# Substitutions in an antibody against the autoproteolytic subunit of DNA polymerase V

The surface covered by this antibody was a set of short strands and neighbouring loops on the autoproteolytic subunit of the error-prone translesion DNA polymerase V from Bacteroidota. The strands displayed mostly small hydrophobic side chains, while the loops mixed charged, polar and ring-bearing residues.

Target sequence: MEEALKRRVLDIALPFVNTSIPAGFPTPALDYQEEEIDLSRILQPNPNSSFIIKVKGDSMTDANIPDGCMAVVDRSIRPGTGDIIVAALNGEYTVKRLVKAGRSWVLHPENAFYKPIVITEDCDFQVWGVVTAVIVDMRK

Starting antibody Fv: VH: EVQLVQSGAEVKKPGASVKVSCKASGFIFTSGHIHWVRQRPGQGLEWIGWIDTGKGRTMFDPKFQGKARITVDASISTAYLELSRLRSDDTAVYYCSRNRLLYWGQGTLVTVSS VL: AVVMTQTPLSLPVTLGQPASISCKSSQSLYLGNDVYDLNWFQQRPGQSPKRLIYLNTVRESGVPDRFSGSGSGTDFTLKISRVEAEDLGVYYCWQSYDPVRTFGQGTKLEIK

A model of the two together, with the target as the first chain:
């Protein structure tokens, strides 16, 4: 199996606020607690099988996966219906929701402009992995 | 969690215009589509159209061409439905929705009466 | 435009019994391998609509398995294997194949 990117694994412990924060602005002062969260373990629970890709295209925008974001992909997860996957389809990679419809597998876009793609016997289709996290840079 | 919160009920006279808002949260607003759906009293659902919130492209059912206009204000994560030259049969609840109508706003009643 | 025709428009039911709602499209919604770009919605009294089924046969998360969609050609069916009180309301088919989306007229499911 070819990998899209070389993987780096870092242990990053960040302070964790264990109280839900209302979406309103301005927010009351946070009640900072001494809990920590290991960002590496959250993003890569299986670090030996996970890698990061940069998403190209807009077919998953309704699922909060915009063009140019980073996706964490785990090759060890057996893909099932409802999973967002990275796959090669007829020589091109794609990111879609995998859906079982009757006896057929369907690559379902999360964007109203695009039609679902039914996987047929004529397709050259190979799953690279299941998307487990998405990172979007909100400051750029 | 995706939320769509619509503006409050409106009462209008025939010939006026109305602008219904749909404030979105829980997703990247400049990414994806917002749909608008009408339901007249005691009647079924009618799809009006959608807007791609990032690119500004729209699609309408032909019966709403020239009647409906869909716009966005990305700075406040809000989509709008504007209806012009209102008639009494435009009285309806107007819904906004996202993701092939998976998520729905609460609806906005627009009443058109003389 | 794709015309979606539902029958019946009103369906009296007895709780605990099956119910069946038909939807016909004026054009093909076919995506291949017996998959169709057809959706079913439920609207309970006083509530916003809720998507039940997409791709003709795929239930949304949290939708009970007593709901099933089927169909071939341009004819589609929503079945409820055992009607419960919470199932009362109006059901709509909706096609998402054509760029101009269209609903059926709705079928009101009500107690006999």
């Amino acid at each position: 199996m070819e990998e899209a990117l070389k993987r780096r694994v870092l242990d990053i412990a960040l302070p964790f606020v264990n109280t839900s924060i209302p979406a309103g602005f301005p927010t009351p002062a946070l009640d900072y607690q001494e809990e920590e969260i290991d960002l590496s373990r959250i993003l890569q629970p299986n670090p030996n099988s996970s890698f990061i890709i940069k998403v190209k295209g807009d077919s998953m925008t309704d699922a909060n996966i915009p063009d140019g974001c980073m996706a964490v992909v785990d090759r060890s997860i057996r893909p099932g219906t409802g999973d967002i996957i990275v796959a090669a389809l007829n020589g091109e990679y794609t990111v879609k929701r995998l859906v079982k419809a009757g006896r057929s597998w369907v690559l379902h876009p999360e964007n109203a402009f695009y039609k679902p793609i039914v996987i047929t016997e004529d397709c050259d289709f190979q799953v690279w992995g299941v998307v487990t996290a998405v990172i979007v840079d909100m400051r750029k | 969690e995706v939320q769509l919160v619509q503006s409050g009920a409106e009462v209008k006279k025939p010939g006026a215009s109305v602008k219904v808002s749909c404030k979105a949260s829980g997703f990247i607003f400049t990414s994806g589509h917002i749909h608008w759906v009408r339901q007249r009293p005691g009647q079924g659902l009618e799809w009006i159209g959608w807007i791609d919130t990032g690119k500004g492209r729209t699609m309408f059912d032909p019966k709403f061409q020239g009647k409906a206009r869909i716009t966005v204000d990305a700075s406040i994560s809000t989509a709008y439905l504007e209806l012009s030259r209102l008639r009494s049969d435009d009285t309806a609840v107007y819904y906004c929705s996202r993701n092939r109508l998976l998520y729905w706003g609460q609806g906005t009643l627009v009443t058109v009466s003389s | 435009a794709v015309v979606m025709t539902q029958t019946p428009l009103s369906l009296p039911v007895t709780l605990g019994q099956p119910a069946s709602i038909s939807c016909k499209s004026s054009q093909s919604l076919y995506l291949g391998n017996d998959v169709y770009d057809l959706n079913w919605f439920q609207q309970r009294p006083g509530q916003s609509p809720k998507r039940l089924i997409y791709l003709n046969t795929v239930r949304e998360s949290g939708v009970p398995d007593r709901f099933s969609g089927s169909g071939s050609g341009t004819d589609f069916t929503l079945k409820i294997s055992r009607v419960e009180a919470e199932d009362l309301g109006v059901y709509y088919c909706w096609q998402s194949y054509d760029p101009v989306r269209t609903f059926g007229q709705g079928t009101k499911l009500e107690i006999k």

Every structure and binding effect described here was computed, and none was measured. Residues are numbered sequentially along each chain, without a standard antibody scheme. Each step made one or two substitutions in the parent, meaning the best design up to that point.

## Step 1: light-chain Y54->H and L55->Q

Light-chain Y54, a framework residue, rested against target V99 and H108. Its CDR-L2 neighbour L55 lay across target V99, A101, V106, H108 and P116. The variant's predicted grip on the target was far looser than before, and the parent was kept.

No reliable pose emerged, so the new contacts were unknown. Putting polar side chains over a largely hydrophobic patch probably cost packing, though neither substitution could be blamed individually.

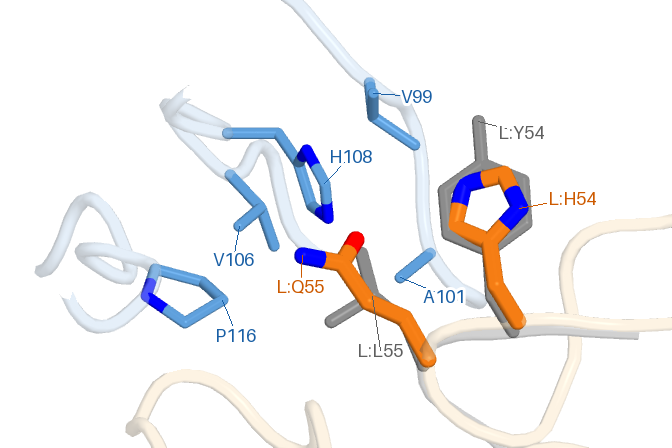
Light-chain Y54->H and L55->Q, overlaid on the parent's pose near target V99, A101, V106, H108 and P116, with old side chains gray, new ones orange and target residues blue. These views use one predicted model apiece and draw its polar contacts as dashes; the text goes by what most predictions agree on, which may be fewer bonds.

## Step 2: heavy-chain R100->S

In CDR-H3, heavy-chain R100 hydrogen-bonded to the backbone of target N111 and Y114. In the serine variant, the modelled bond with the target was far stronger than in the parent, and this design became the new parent.

Serine only grazed target D62 and A112, and heavy-chain S31 lost its hydrogen bond to the backbone of target T61. These contacts did not explain the gain. Perhaps fitting a long, charged arginine against this loop had cost more than its hydrogen bonds repaid.

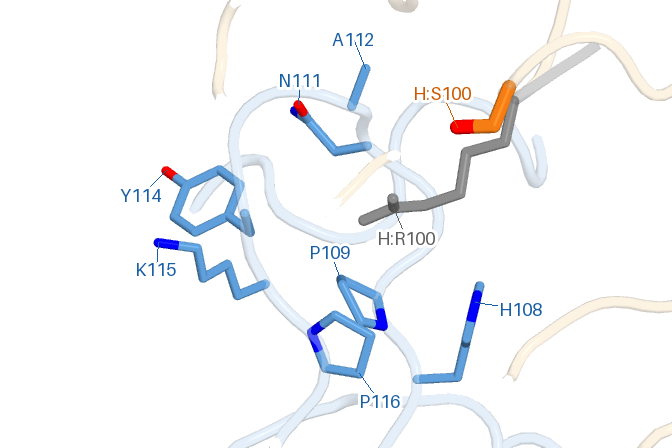
Heavy-chain R100->S beside target N111, A112, Y114 and their neighbours.

## Step 3: heavy-chain R57->I and light-chain E60->D

Heavy-chain R57, in CDR-H2, leaned on target F113, while light-chain E60 had no lasting contact. Relative to the parent, the pair made an about equivalent binder in the prediction, and neither substitution was carried forward.

Neither new residue touched the target consistently, although the hydrogen bond from heavy-chain S31 to target T61 returned. The arginine's contact with F113 appeared dispensable, at least in this combination.

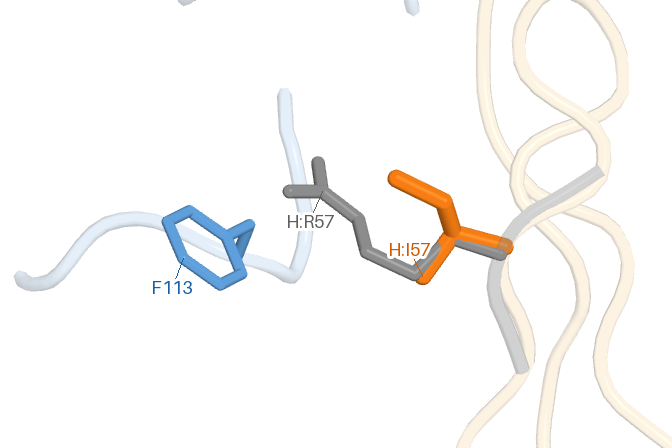
Heavy-chain R57->I next to target F113.

## Step 4: light-chain D37->N

Light-chain D37, in CDR-L1, just brushed target P116. With asparagine there, the antibody was predicted to be a comparable hit to the parent, which stayed in place.

Asparagine settled more closely against P116. The two side chains are similar in size, and a proline ring offers no charge to pair with, which may be why neutralizing the aspartate mattered little.

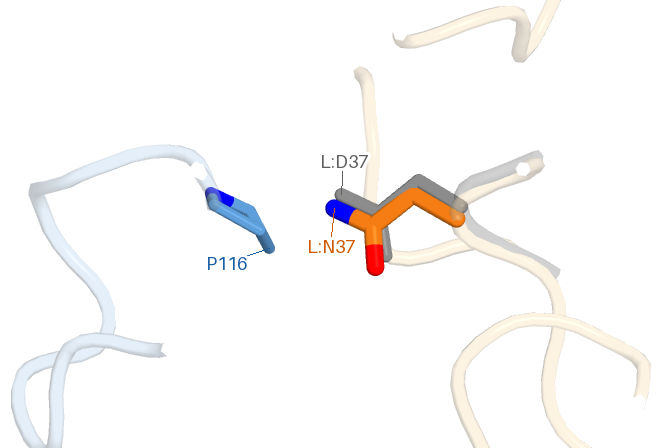
Light-chain D37->N next to target P116.

## Step 5: heavy-chain F27->D and light-chain Y54->R

Heavy-chain F27, in CDR-H1, made glancing contact with target N64, and light-chain Y54 rested on target V99 and H108. The computed call on this pair was far worse, so both substitutions were dropped.

The aspartate still only skimmed N64, and the arginine scarcely reached target V99, H108 and E110. Heavy-chain S31 regained its hydrogen bond, but heavy-chain I28 came away from target P66, and heavy-chain R98 lost both its hydrogen bond to target T61 and its salt bridge to target D62. Either lost aromatic ring could have been responsible, the tyrosine through direct packing or the phenylalanine by supporting its loop.

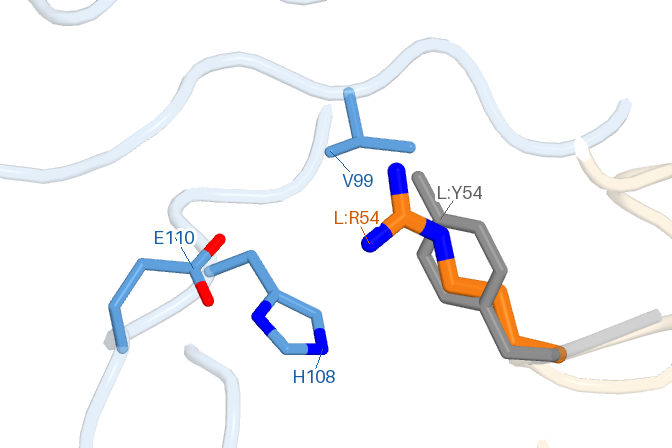
Light-chain Y54->R near target V99, H108 and E110.

## Step 6: heavy-chain N99->L and S100->R

Heavy-chain N99, in CDR-H3, sat against target D62 and hydrogen-bonded to target E110. Heavy-chain S100 lightly touched target D62 and A112. This variant was expected to hold the target far more loosely than the parent did, and it was discarded.

Its pose was too uncertain to interpret. Restoring the arginine reversed step 2 and could account for much of the loss. Leucine, whose side chain cannot hydrogen-bond to the nearby acids, may have added to it.

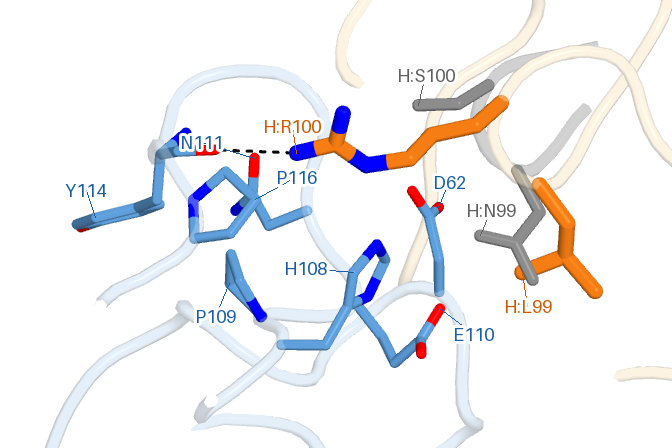
Heavy-chain N99->L and S100->R among target D62, E110, N111, Y114 and nearby residues.

## Step 7: light-chain Y97->G

The ring of light-chain Y97, in CDR-L3, lay against target K115. The glycine variant's predicted bond with the target was about as strong as the parent's, and the tyrosine was retained.

Glycine made a backbone hydrogen bond to K115. Either this offset the lost packing, or the ring had contributed little against a flexible lysine.

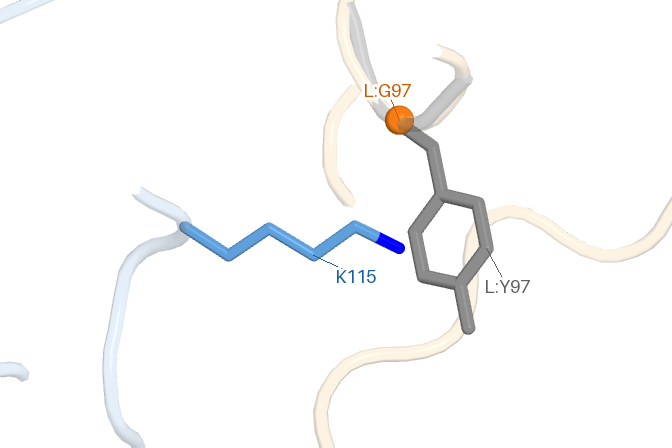
Light-chain Y97->G beside target K115.

## Step 8: heavy-chain S31->H

Heavy-chain S31, in CDR-H1, nestled against target T61. Histidine made the antibody a poorer predicted binder than the parent and was not adopted.

The ring touched both T61 and target P66, but three neighbours paid for it: heavy-chain I28, R98 and N99 lost their hydrogen bonds to target N64, T61 and E110, respectively. The bulkier side chain probably nudged the heavy chain out of register with the target loops.

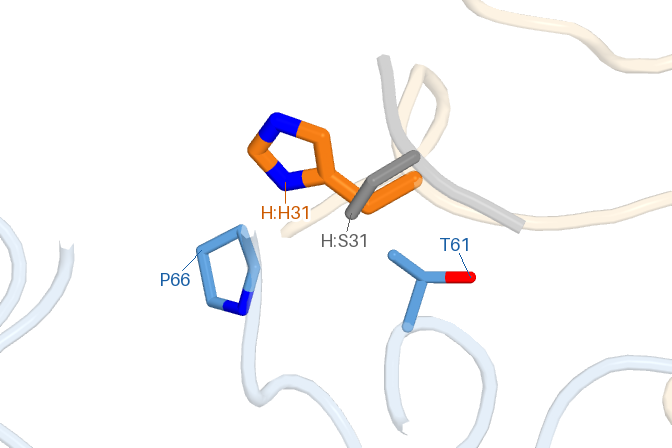
Heavy-chain S31->H near target T61 and P66.

## Step 9: light-chain V58->Y

Light-chain V58, in CDR-L2, fitted against target V99 and A101. The tyrosine variant was modelled as a far weaker hit than the parent, so valine stayed.

Tyrosine kept contact with V99 and reached target T81, but left A101. Light-chain T57 also gained a hydrogen bond to the backbone of target G102. The large ring likely could not fit where valine had, and the new peripheral contacts did not compensate.

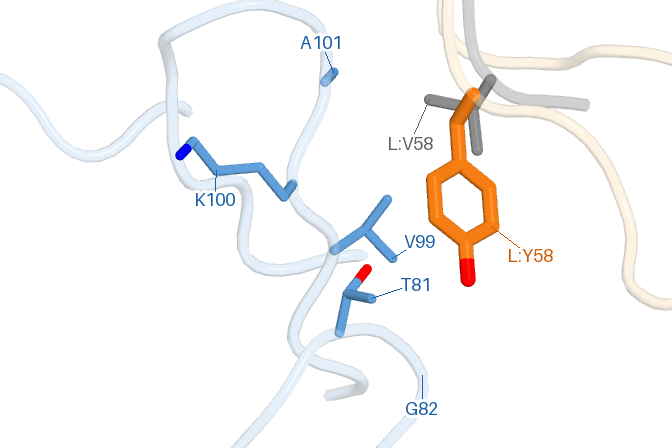
Light-chain V58->Y among target T81, V99, A101 and adjacent residues.

## Step 10: heavy-chain K55->R and light-chain L31->D

Heavy-chain K55, in CDR-H2, formed a salt bridge with target D58, and light-chain L31, in CDR-L1, covered target P116. The prediction called this variant far worse, leaving the parent unchanged.

The complex could not be placed with confidence. Arginine preserved the positive charge, whereas aspartate put a charge where leucine had met a nonpolar ring. That made the light-chain substitution the likelier cause, although it was never tested alone.

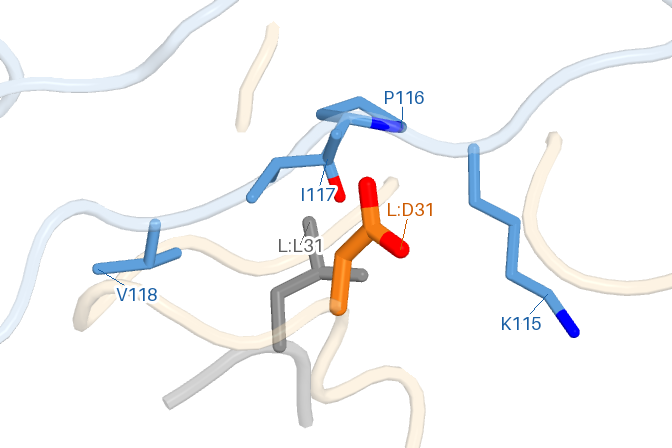
Light-chain L31->D, overlaid on the parent's pose near target K115, P116, I117 and V118.

## Step 11: heavy-chain I28->H

Heavy-chain I28, in CDR-H1, hydrogen-bonded through its backbone to target N64 and packed against target N64, P66 and V136. With histidine, the computed grip was far looser than before, and the substitution was rejected.

The backbone bond survived, but the side chain now lay on target V136 and M138, having left N64 and P66. A flat, polar ring apparently suited this mostly hydrophobic spot less well than branched isoleucine.

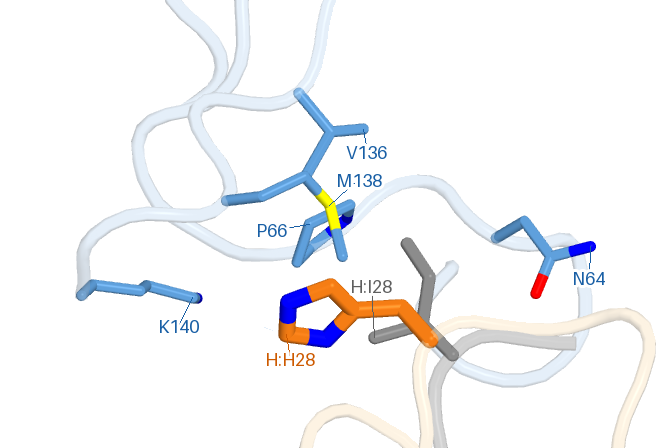
Heavy-chain I28->H near target N64, P66, V136 and M138.

## Step 12: heavy-chain I28->R

The same isoleucine, seated on target N64, P66 and V136, was next replaced by arginine. The predicted bond with the target was weaker than in the parent, which was again kept.

Arginine preserved the backbone bond to N64 and touched target P66, V136 and M138. Heavy-chain S31 recovered its hydrogen bond to target T61, while heavy-chain N99 lost its own to target E110. Arginine's flexible hydrocarbon stem may have partly imitated isoleucine, which would explain a milder loss than with histidine.

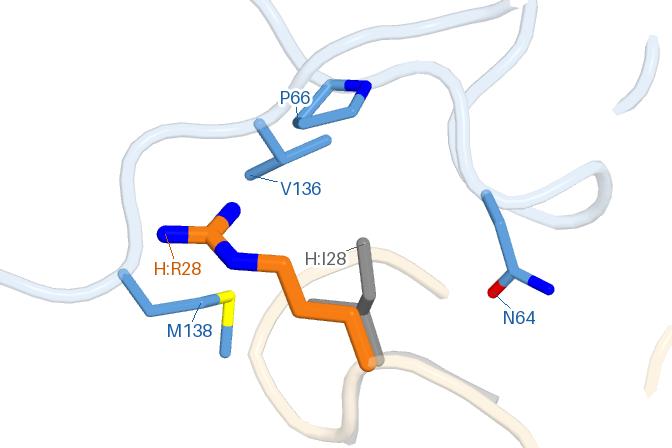
Heavy-chain I28->R near target N64, P66, V136 and M138.

## Step 13: heavy-chain H33->Q

Heavy-chain H33, in CDR-H1, made a backbone hydrogen bond to target D62 and rested on target A112. Relative to the parent, glutamine gave a poorer binder in the model, and histidine was retained.

Glutamine lay against target N111 and hydrogen-bonded to it and to the backbone of A112. However, the bond to D62 disappeared, as did the one from heavy-chain N99 to target E110. The rigid ring may have been better at holding this residue between the two target loops.

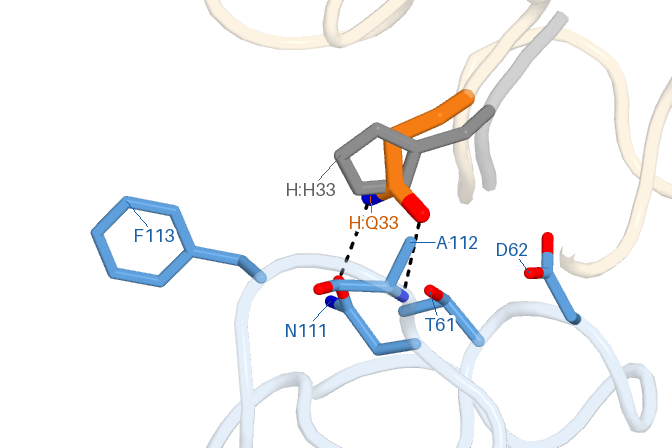
Heavy-chain H33->Q among target T61, D62, N111, A112 and F113.

## Step 14: light-chain P99->Q

Light-chain P99, in CDR-L3, had no persistent contact with the target. The glutamine variant was predicted to be a stronger hit, and it became the parent.

Glutamine hydrogen-bonded to the backbone of target F113. Light-chain R101 also packed onto target A112, and heavy-chain S31 regained its bond to target T61. The benefit plausibly came from giving an idle position a polar side chain long enough to reach the target backbone, though removing proline may also have relaxed the loop.

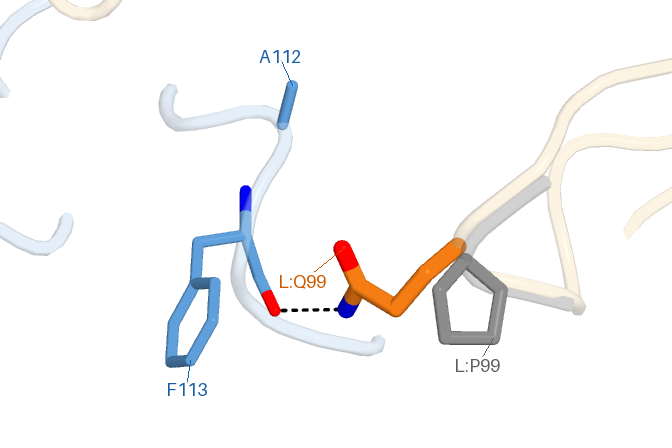
Light-chain P99->Q beside target A112 and F113.

## Step 15: heavy-chain R98->K and S100->D

Heavy-chain R98, in CDR-H3, hydrogen-bonded to the backbone of target T61 and packed against target D62, with which it formed a salt bridge. Heavy-chain S100 grazed target D62 and A112. The computed call was better, and both substitutions were carried forward.

Lysine kept only the salt bridge, and aspartate touched the target as lightly as serine had. Heavy-chain N99 exchanged its hydrogen bond to target E110 for one to the backbone of D62, and light-chain D37 closed onto target P116. CDR-H3 may have settled into a better fit, but the contacts did not show which substitution helped.

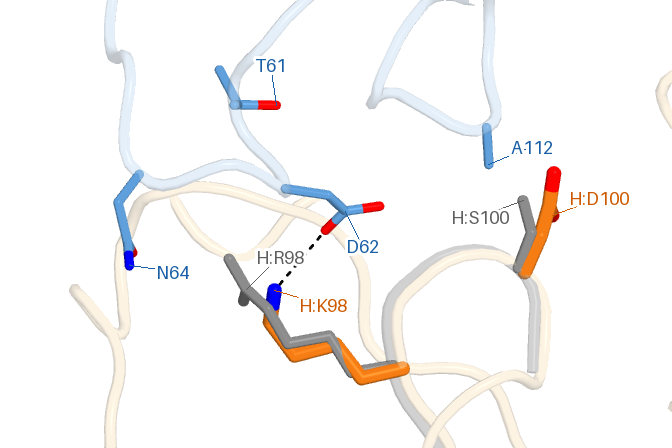
Heavy-chain R98->K and S100->D near target T61, D62, N64 and A112.

## The best design

The design from step 15 was the best overall. It differed from the start by heavy-chain R98->K and R100->D and light-chain P99->Q. It was predicted to bind far better than the starting antibody, with a confidently modelled interface.

Final sequence: VH: EVQLVQSGAEVKKPGASVKVSCKASGFIFTSGHIHWVRQRPGQGLEWIGWIDTGKGRTMFDPKFQGKARITVDASISTAYLELSRLRSDDTAVYYCSKNDLLYWGQGTLVTVSS VL: AVVMTQTPLSLPVTLGQPASISCKSSQSLYLGNDVYDLNWFQQRPGQSPKRLIYLNTVRESGVPDRFSGSGSGTDFTLKISRVEAEDLGVYYCWQSYDQVRTFGQGTKLEIK

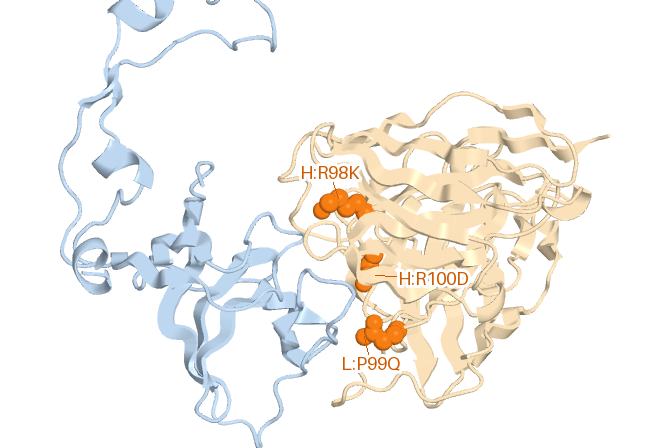
The whole final complex, with the target pale blue, the antibody pale orange and the side chains that differ from the start shown as orange spheres.

## What this target wants from a binder

The predictions favored hydrophobic cover for the patch formed by target V99, A101, V106, H108, P116 and V118, supplied by light-chain L31, V35, Y54, L55 and V58. Valine suited light-chain position 58 much better than tyrosine. Polar replacements at light-chain 31, 54 and 55 all fared badly, though only paired substitutions were tried.

Around target D58 to P66, the models favored a branched hydrophobe at heavy-chain 28, a small residue at 31 and histidine at 33. The best design also kept positive charges at heavy-chain 55 and 98, facing target D58 and D62. Along target N111 to K115, the predictions favored glutamine at light-chain 99 reaching the backbone, and a short polar side chain at heavy-chain 100. Light-chain 37 and 97 and heavy-chain 57 appeared more tolerant.

The predictions argued against arginine at heavy-chain 100, polar or charged residues at heavy-chain 28, and added bulk at heavy-chain 31 or light-chain 58, even when that bulk brought new contacts.